How does a small protein hold on to a surface of strands and loops where backbone groups, nonpolar side chains and acidic residues lie close together? Any polar group it buries gives up water and needs a new partner, while nonpolar groups must fit the space available. Here that surface belongs to an S24 family peptidase from Deinococcus.

Target sequence: MDATLVGEGSSDVYPLTAALNLDTPGPAVDHELVTPGIKRPLLLRMDSEEMLGVSSASIRPGSTLHIDQADTTPEEGRVYVLTDQDGAHVRLYTTTRLGPVFRAENRTFEDIPATEATIIGRVVSVASDYDPNLN

Starting minibinder: QTVQEVIQRFLKVLKENSGYSDEELEKWKDQLKKVFDNLVKAVRKEAKKRGLGDLSEKEIEEIALEAFMKLVEKGMRRHEIQ

Structure prediction before any mutation:
């Protein structure tokens, strides 16, 4: 049974690339409960290794991002979905000597200057797959 | 399992893992009830569309509960970030 018509409290999940054009996001890939308190909820799949790292703040590919589209004024240390000329990204906002950037936890990805990015919204919470070794 | 048992398990996980207030837990509880009710409606509509109009209300609710349990399981793996 298709639950895509479920109303308030849950939402379809879309690929990360849907951030590039939210009017035509393409097919949903899942359906999940929305974190209460998000003003303009958007659920996207973490389709990128950009936030994969060794710290507890890493976001594994395949996780679901719970995003508040009403929260687009960046603050130090918070995680955002953003777009630029290369596509859609998930990054931490931080200030460097040369100005603010969107930084990946995966160190193989270069910083994105904040002036080159359009913020889609703040990542409020993340739903991850089970880790069979832990639970 | 009943829908009430599934909701209580989720609320217990939230209380234990994050220290949500009683008011916050009540908001989650209310949301979960609405989600289940909407799943029942969606299952009923889809069954009728597919020509499965002979399903009883009990059978419809069992299908909805299975979908609900999947949603709740994913929601229990949720954690907040900064």
């Amino acid at each position: 049974m298709d639950a895509t018509l479920v109303g308030e409290g849950s939402s379809d999940v879309y690929p990360l690339t849907a951030a590039l054009n939210l009017d035509t996001p393409g097919p949903a890939v899942d359906h999940e409960l929305v974190t209460p308190g998000i003003k303009r909820p958007l659920l996207l799949r973490m389709d990128s290794e950009e936030m994969l790292g060794v710290s507890s703040a890493s976001i594994r590919p395949g996780s679901t991002l719970h995003i508040d589209q009403a929260d687009t004024t960046p603050e130090e240390g918070r995680v955002y979905v953003l777009t630029d000329q290369d596509g859609a990204h998930v990054r931490l906002y931080t200030t460097t000597r040369l100005g603010p950037v969107f930084r990946a936890e995966n160190r193989t990805f270069e910083d994105i200057p904040a002036t080159e990015a359009t913020i889609i919204g703040r990542v409020v919470s993340v739903a991850s797959d089970y880790d069979p070794n832990l639970n | 399992q009943t829908v009430q048992e599934v909701i209580q398990r989720f609320l217990k996980v939230l209380k234990e893992n994050s220290g949500y207030s009683d008011e916050e837990l009540e908001k989650w509880k209310d949301q979960l009830k609405k989600v289940f009710d909407n799943l029942v409606k969606a299952v009923r509509k889809e069954a009728k569309k597919r020509g499965l109009g002979d399903l009883s209300e009990k059978e419809i609710e069992e299908i909805a509960l299975e979908a609900f349990m999947k949603l709740v399981e994913k929601g229990m793996r949720r954690h907040e970030i900064q």

All structures and binding changes below are computed predictions, not observations. In the starting model, the binder's second and third helices lie against the target, and a short C-terminal strand pairs with a target strand. Every mutation is in the binder, and each mutant is compared with the parent sequence, meaning the best design up to that point.

How does the K27A, R78K mutant compare with the starting sequence in affinity?

Result: It is predicted to outperform it. On helix 2, K27 has no steady contact, whereas A27 rests against target P36. On the strand, R78 lies against target T35 and A127, while K78 keeps A127 and forms salt bridges with target E32 and D129, despite the like charge of target R45 nearby. The whole pose shifts and the backbone pairing rearranges, so neither mutation can take the credit alone. Both are carried forward.

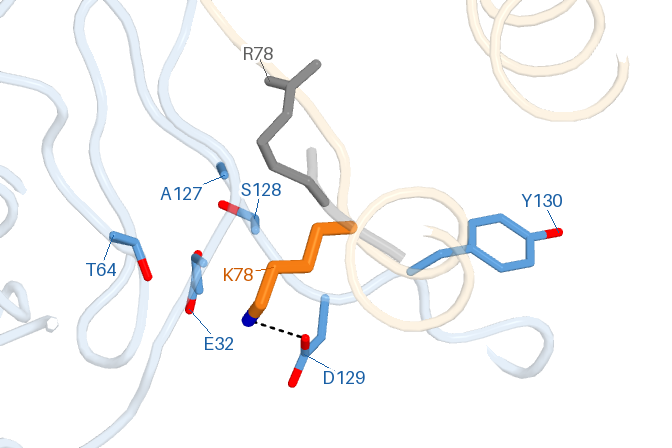
R78K near target E32, A127, S128 and D129, with the old binder laid onto the new pose (old side chain gray, new one orange, target residues blue). Only one of the repeated predictions is pictured each time, with dashes for its possible hydrogen bonds; a bond that most other predictions lack is treated as absent in the text.

How is binding affected by L71K?

Result: Very negatively, in the prediction. L71, on helix 3, nestles against target H31, E32 and L33. Lysine trades that packing for hydrogen bonds to target H31 and the backbone of target A3, and the pose moves. The new polar contacts probably cannot repay the loss of a well-fitted nonpolar side chain.

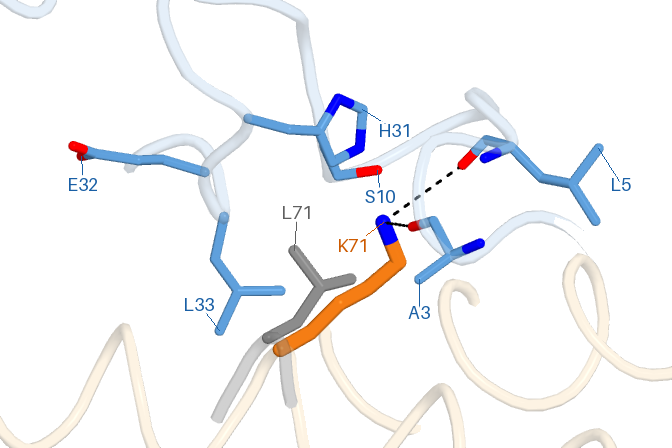
L71K with target A3, H31, E32 and L33.

Is E80Y worth making?

Result: Probably, yes, as a large gain in binding is predicted. E80, on the binder strand, hydrogen-bonds to target T35, whereas tyrosine lies against target A127. A broad ring covering a small nonpolar residue plausibly suits this spot better than a carboxylate that is costly to strip of water. Y80 joins the parent sequence.

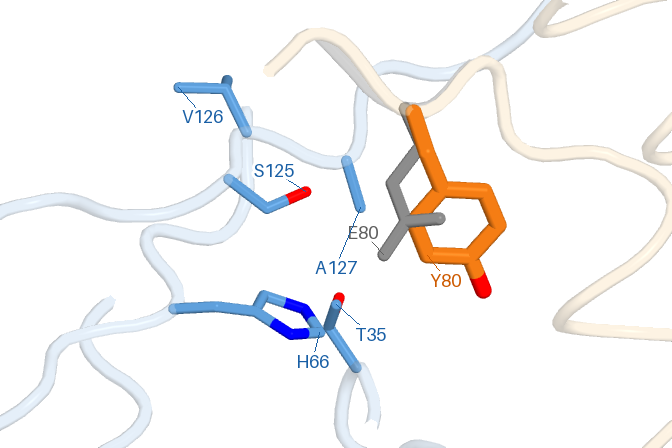
E80Y with target T35, S125, V126 and A127.

What do Q31N, K74V and I81A together do to target engagement?

Result: Probably very little, the model says. On helix 2, the shorter N31 keeps the hydrogen bond to the backbone of target V34 but no longer reaches target G9. On helix 3, V74 gives up the salt bridge to target D30. A81 preserves the backbone pairing with target V126 and adds a bond to target S125. Either these side chains matter little or their effects cancel, and the parent sequence stays.

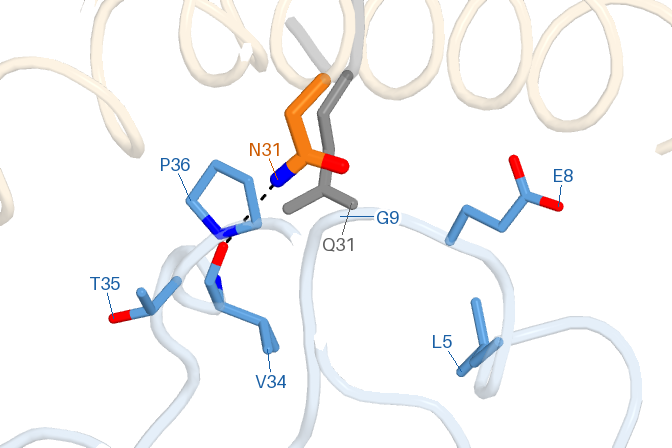
Q31N with target G9, V34, T35 and P36.

How does the L32F mutant measure up to the parent sequence?

Result: Its predicted affinity falls short. Leucine and phenylalanine at this helix 2 position both touch target L33, so the contacts do not explain the loss. The rigid ring may simply fit less well.

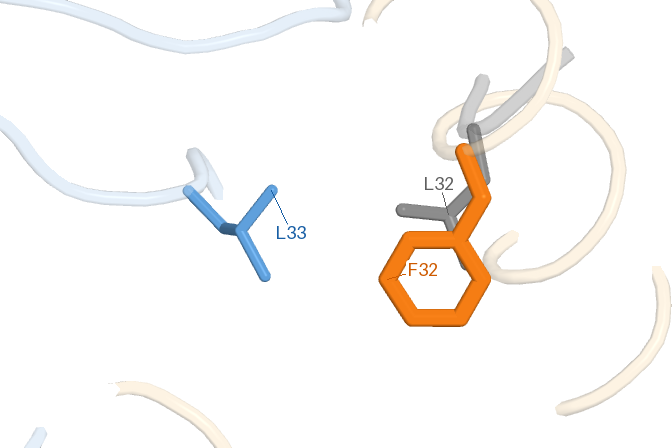
L32F beside target L33.

How does binding respond to L71N, K74Q and I81E?

Result: It is predicted to drop sharply. The model cannot place this mutant on the target with confidence, so its contacts are unknown. The mutations remove the leucine that lies on target H31 to L33 and the charge that pairs with target D30, and add an acid to the strand. L71N is a likely contributor given L71K, but it is not tested alone.

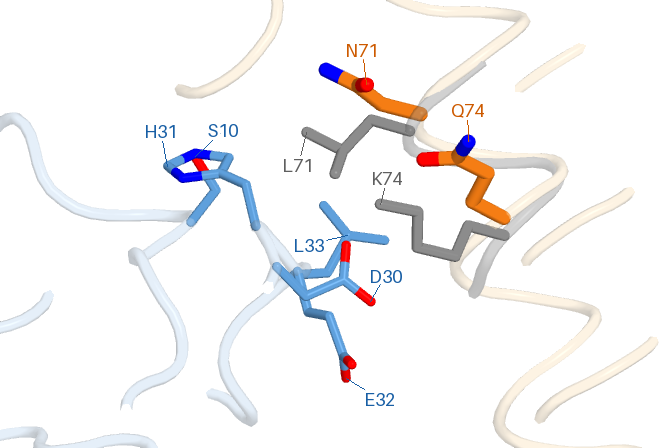
L71N and K74Q near target D30, H31, E32 and L33, with the mutant laid onto the earlier design's pose.

Is there anything to gain from Q31R with R77K?

Result: Not for binding, where no real change is expected. R31 keeps glutamine's contacts with target G9, V34 and P36 and adds a hydrogen bond to the backbone of target T35, while binder W28 loses touch with target V34. Either residue at 77, at the end of helix 3, only grazes target S128 to Y130. The pair is not kept.

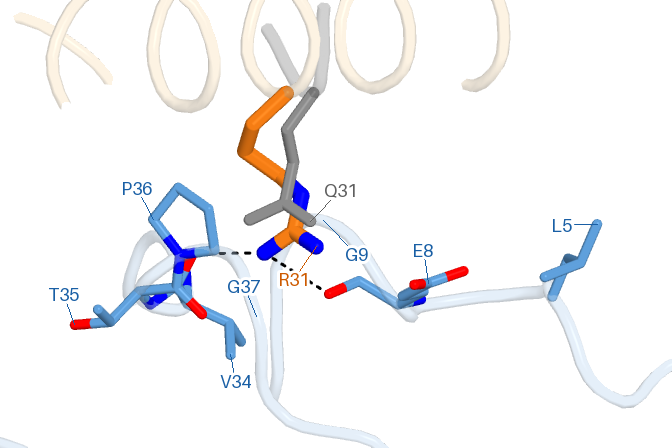
Q31R with target G9, V34, T35 and P36.

What follows for target engagement from V35I and V72P?

Result: Much weaker engagement is predicted. V35, on helix 2, fits against target G9 and L33, but the larger isoleucine meets target V6 instead. V72 only brushes target L33, and proline makes no steady contact. Proline lacks the amide hydrogen a helix needs, so it may distort helix 3 right beside binder L71. Either mutation could be responsible.

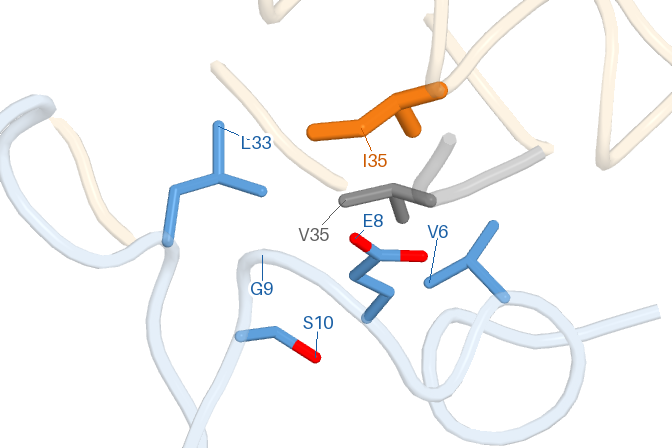
V35I with target V6, G9 and L33.

Where does the R77K, H79K, I81M mutant stand against the parent sequence?

Result: It comes out ahead in predicted affinity. K77 makes a backbone hydrogen bond with target Y130, which R77 barely reaches. K79, like the histidine, pairs with the backbone of target S128 and leans on target Y130. M81 keeps the pairing with target V126 and adds a backbone bond to target S125. The gain may reflect a better-seated strand, since the new bonds use the binder's main chain. All three mutations are carried forward.

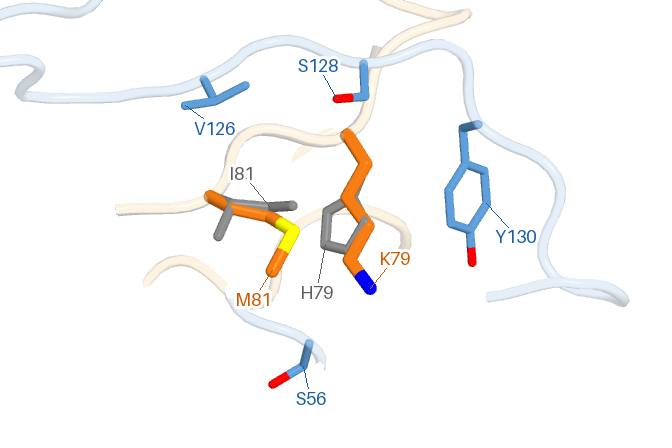
H79K and I81M with target V126, S128 and Y130.

What happens to binding with L32M and L71F?

Result: The model predicts a steep decline. M32 loses leucine's contact with target L33. F71 still covers target H31 to L33 and also reaches target S10, but the bond from binder M81 to target S125 disappears. Touching more of the target does not guarantee a better fit, though the blame cannot be divided here.

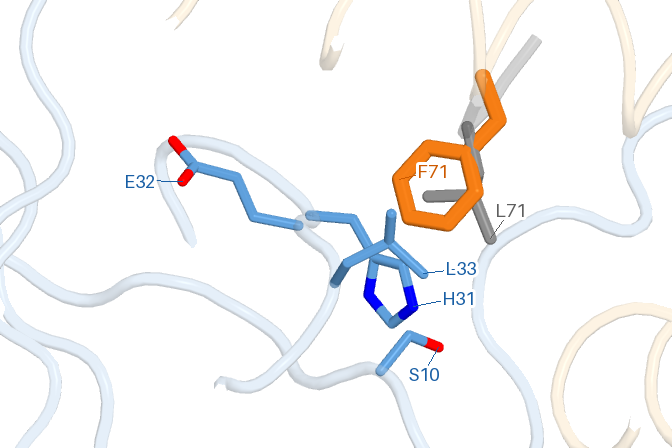
L71F with target S10, H31, E32 and L33.

Would M81Y pay off?

Result: Not in binding, which is expected to stay about level. Tyrosine keeps the backbone bonds to target S125 and V126 and adds contact with target S128. This position seems to work mainly through its main chain, and M81 stays.

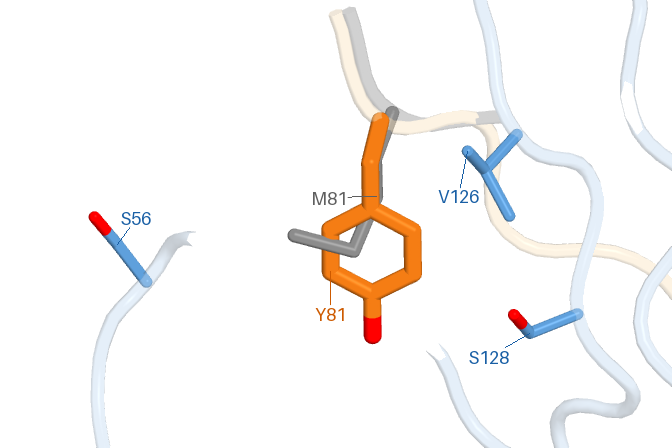
M81Y with target S56, V126 and S128.

How do A27E, K78R and Y80I bear on target engagement?

Result: Engagement is predicted to be far weaker. E27 still touches target P36. R78 adds a salt bridge to target E32 and bonds to the target backbone, though it sits near the like charge of target R45. I80 only skims target A127, where tyrosine packs, and binder M81 loses its bond to target S125. Given the gain from E80Y, losing the ring is the leading suspect.

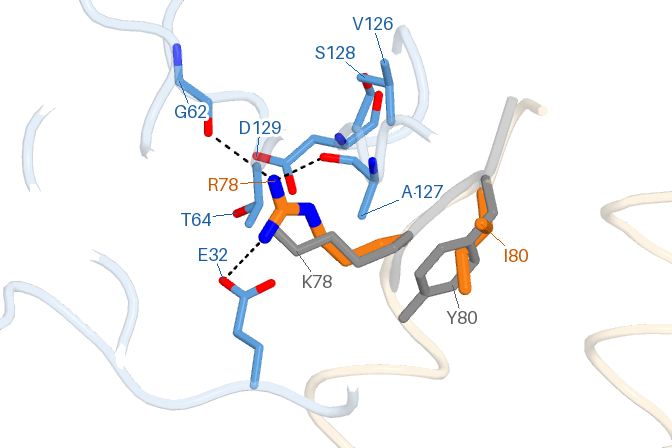
K78R and Y80I with target E32, G62, A127, S128 and D129.

How does the F10L, W28F, Q82M mutant compare in affinity?

Result: It is predicted to fall far short of the parent sequence. On helix 1, L10 hardly reaches target L33, which F10 packs against. On helix 2, W28 spans target V34, T35 and P36, whereas F28 retains only P36. The terminal M82 picks up target T35, but binder N38 loses its bond to the backbone of target E8. Shrinking both aromatic residues probably leaves this stretch poorly covered.

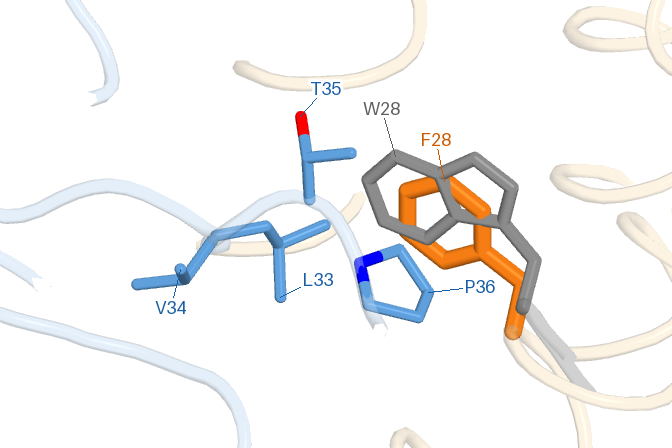
W28F with target L33, V34, T35 and P36.

How is binding changed by A27Y, Q31K and Y80V?

Result: Much for the worse, by prediction. Y27 loses target P36, K31 gives up glutamine's packing and its bond to the backbone of target V34, and V80 no longer covers target A127. The pose shifts, and the new hydrogen bonds from binder K77 and K78 apparently do not compensate. No single cause can be picked out.

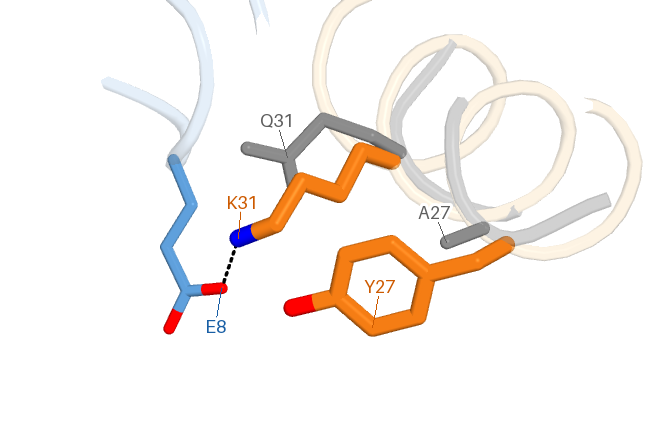
Q31K and A27Y with target E8, the old binder laid onto the new pose.

Are N17D and A27D worth adopting?

Result: Not for binding, as little change is expected. D17, on helix 1, touches target Y130 just as asparagine does, and D27 keeps the contact with target P36. Both positions seem to tolerate a negative charge, perhaps because they stay partly in water. The parent sequence is unchanged.

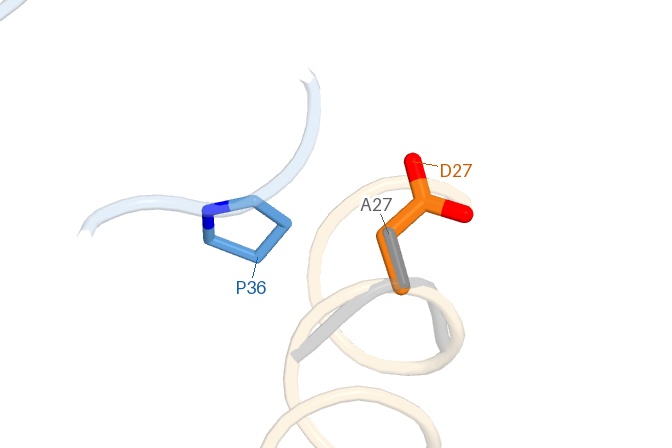
A27D beside target P36.

What is the consequence of A27L with L71F for target engagement?

Result: Probably weaker engagement, according to the model. L27 touches target P36 as alanine does. F71 again extends to target S10, and again binder M81 loses its bond to target S125. The repetition suggests that the ring is too bulky here and nudges the strand, although L71F is never tested alone.

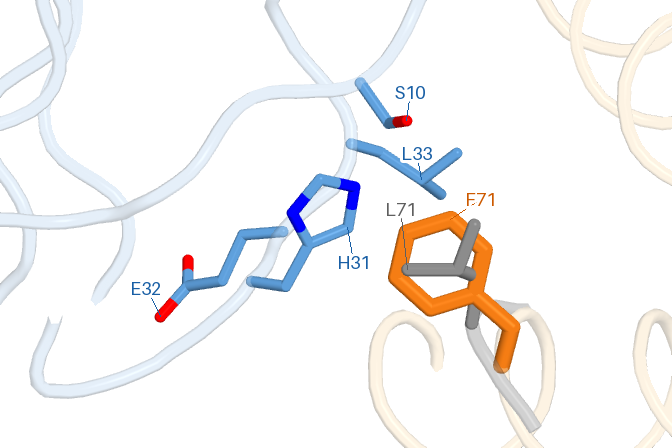
L71F against target S10, H31, E32 and L33.

How does the V35Q, K79F mutant fare against the parent sequence?

Result: It trails in predicted affinity. Q35 gains hydrogen bonds to target S10 but leaves target L33, and binder N38 loses its bond to target E8. F79 keeps lysine's contacts with target S128 and Y130. That points tentatively to position 35, where both replacements for valine lose touch with target L33.

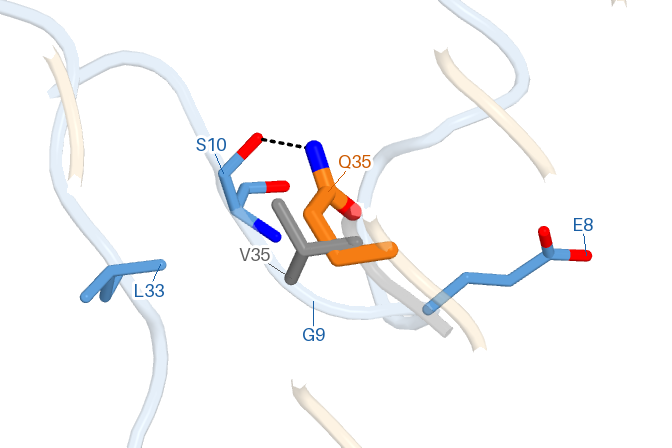
V35Q with target E8, G9, S10 and L33.

How does K78R alone affect binding?

Result: It hardly does, in the prediction. Arginine keeps the salt bridge to target D129, adds another to target E32, and hydrogen-bonds to target T64 and the backbone of target A127. The cost of taking these polar groups out of water may offset the new bonds. K78 stays, and the result strengthens the case against Y80I in the earlier mutant that also carried K78R.

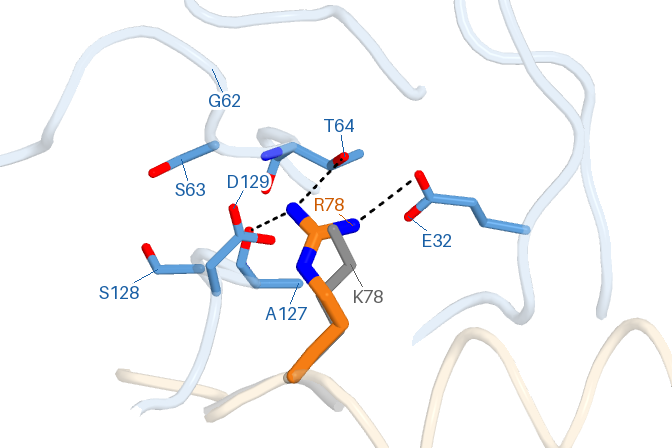
K78R with target E32, T64, A127, S128 and D129.

The best design overall carries K27A, R77K, R78K, H79K, E80Y and I81M. It is predicted to bind far better than the starting sequence, and its interface is modelled with confidence.

Final sequence: QTVQEVIQRFLKVLKENSGYSDEELEAWKDQLKKVFDNLVKAVRKEAKKRGLGDLSEKEIEEIALEAFMKLVEKGMKKKYMQ

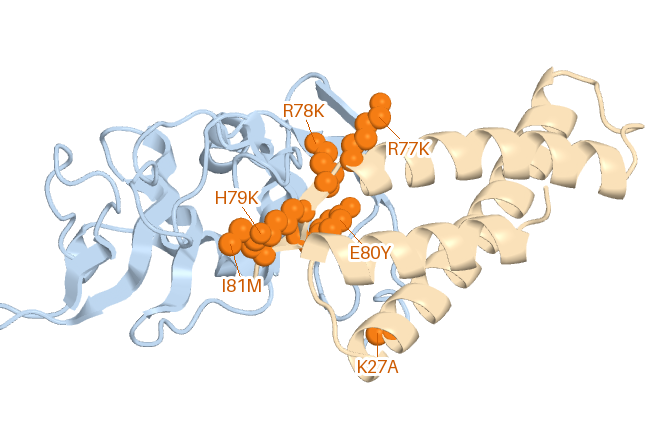
The final complex, with the target pale blue, the binder pale orange and the side chains that differ from the start as orange spheres.

What does this target want from a binder? The predictions favor close nonpolar packing around target L33, supplied by binder F10, L32, V35 and especially L71, with W28 spanning target V34 to P36. They also favor backbone pairing from binder residues 77 to 81 along target V126 to Y130, with tyrosine at 80 over target A127 and either lysine or arginine at 78 facing target D129. Binder Q31, N38 and K74 add polar contacts, though 31 and 74 show some freedom, as do 17, 27 and 81.

The predictions argue against a charged, polar or bulkier residue at 71, replacing L32 or V35, shrinking the rings at 10, 28 or 80, and putting proline in helix 3, although several of these warnings rest on combined mutations. In these models, extra hydrogen bonds do not make up for lost packing.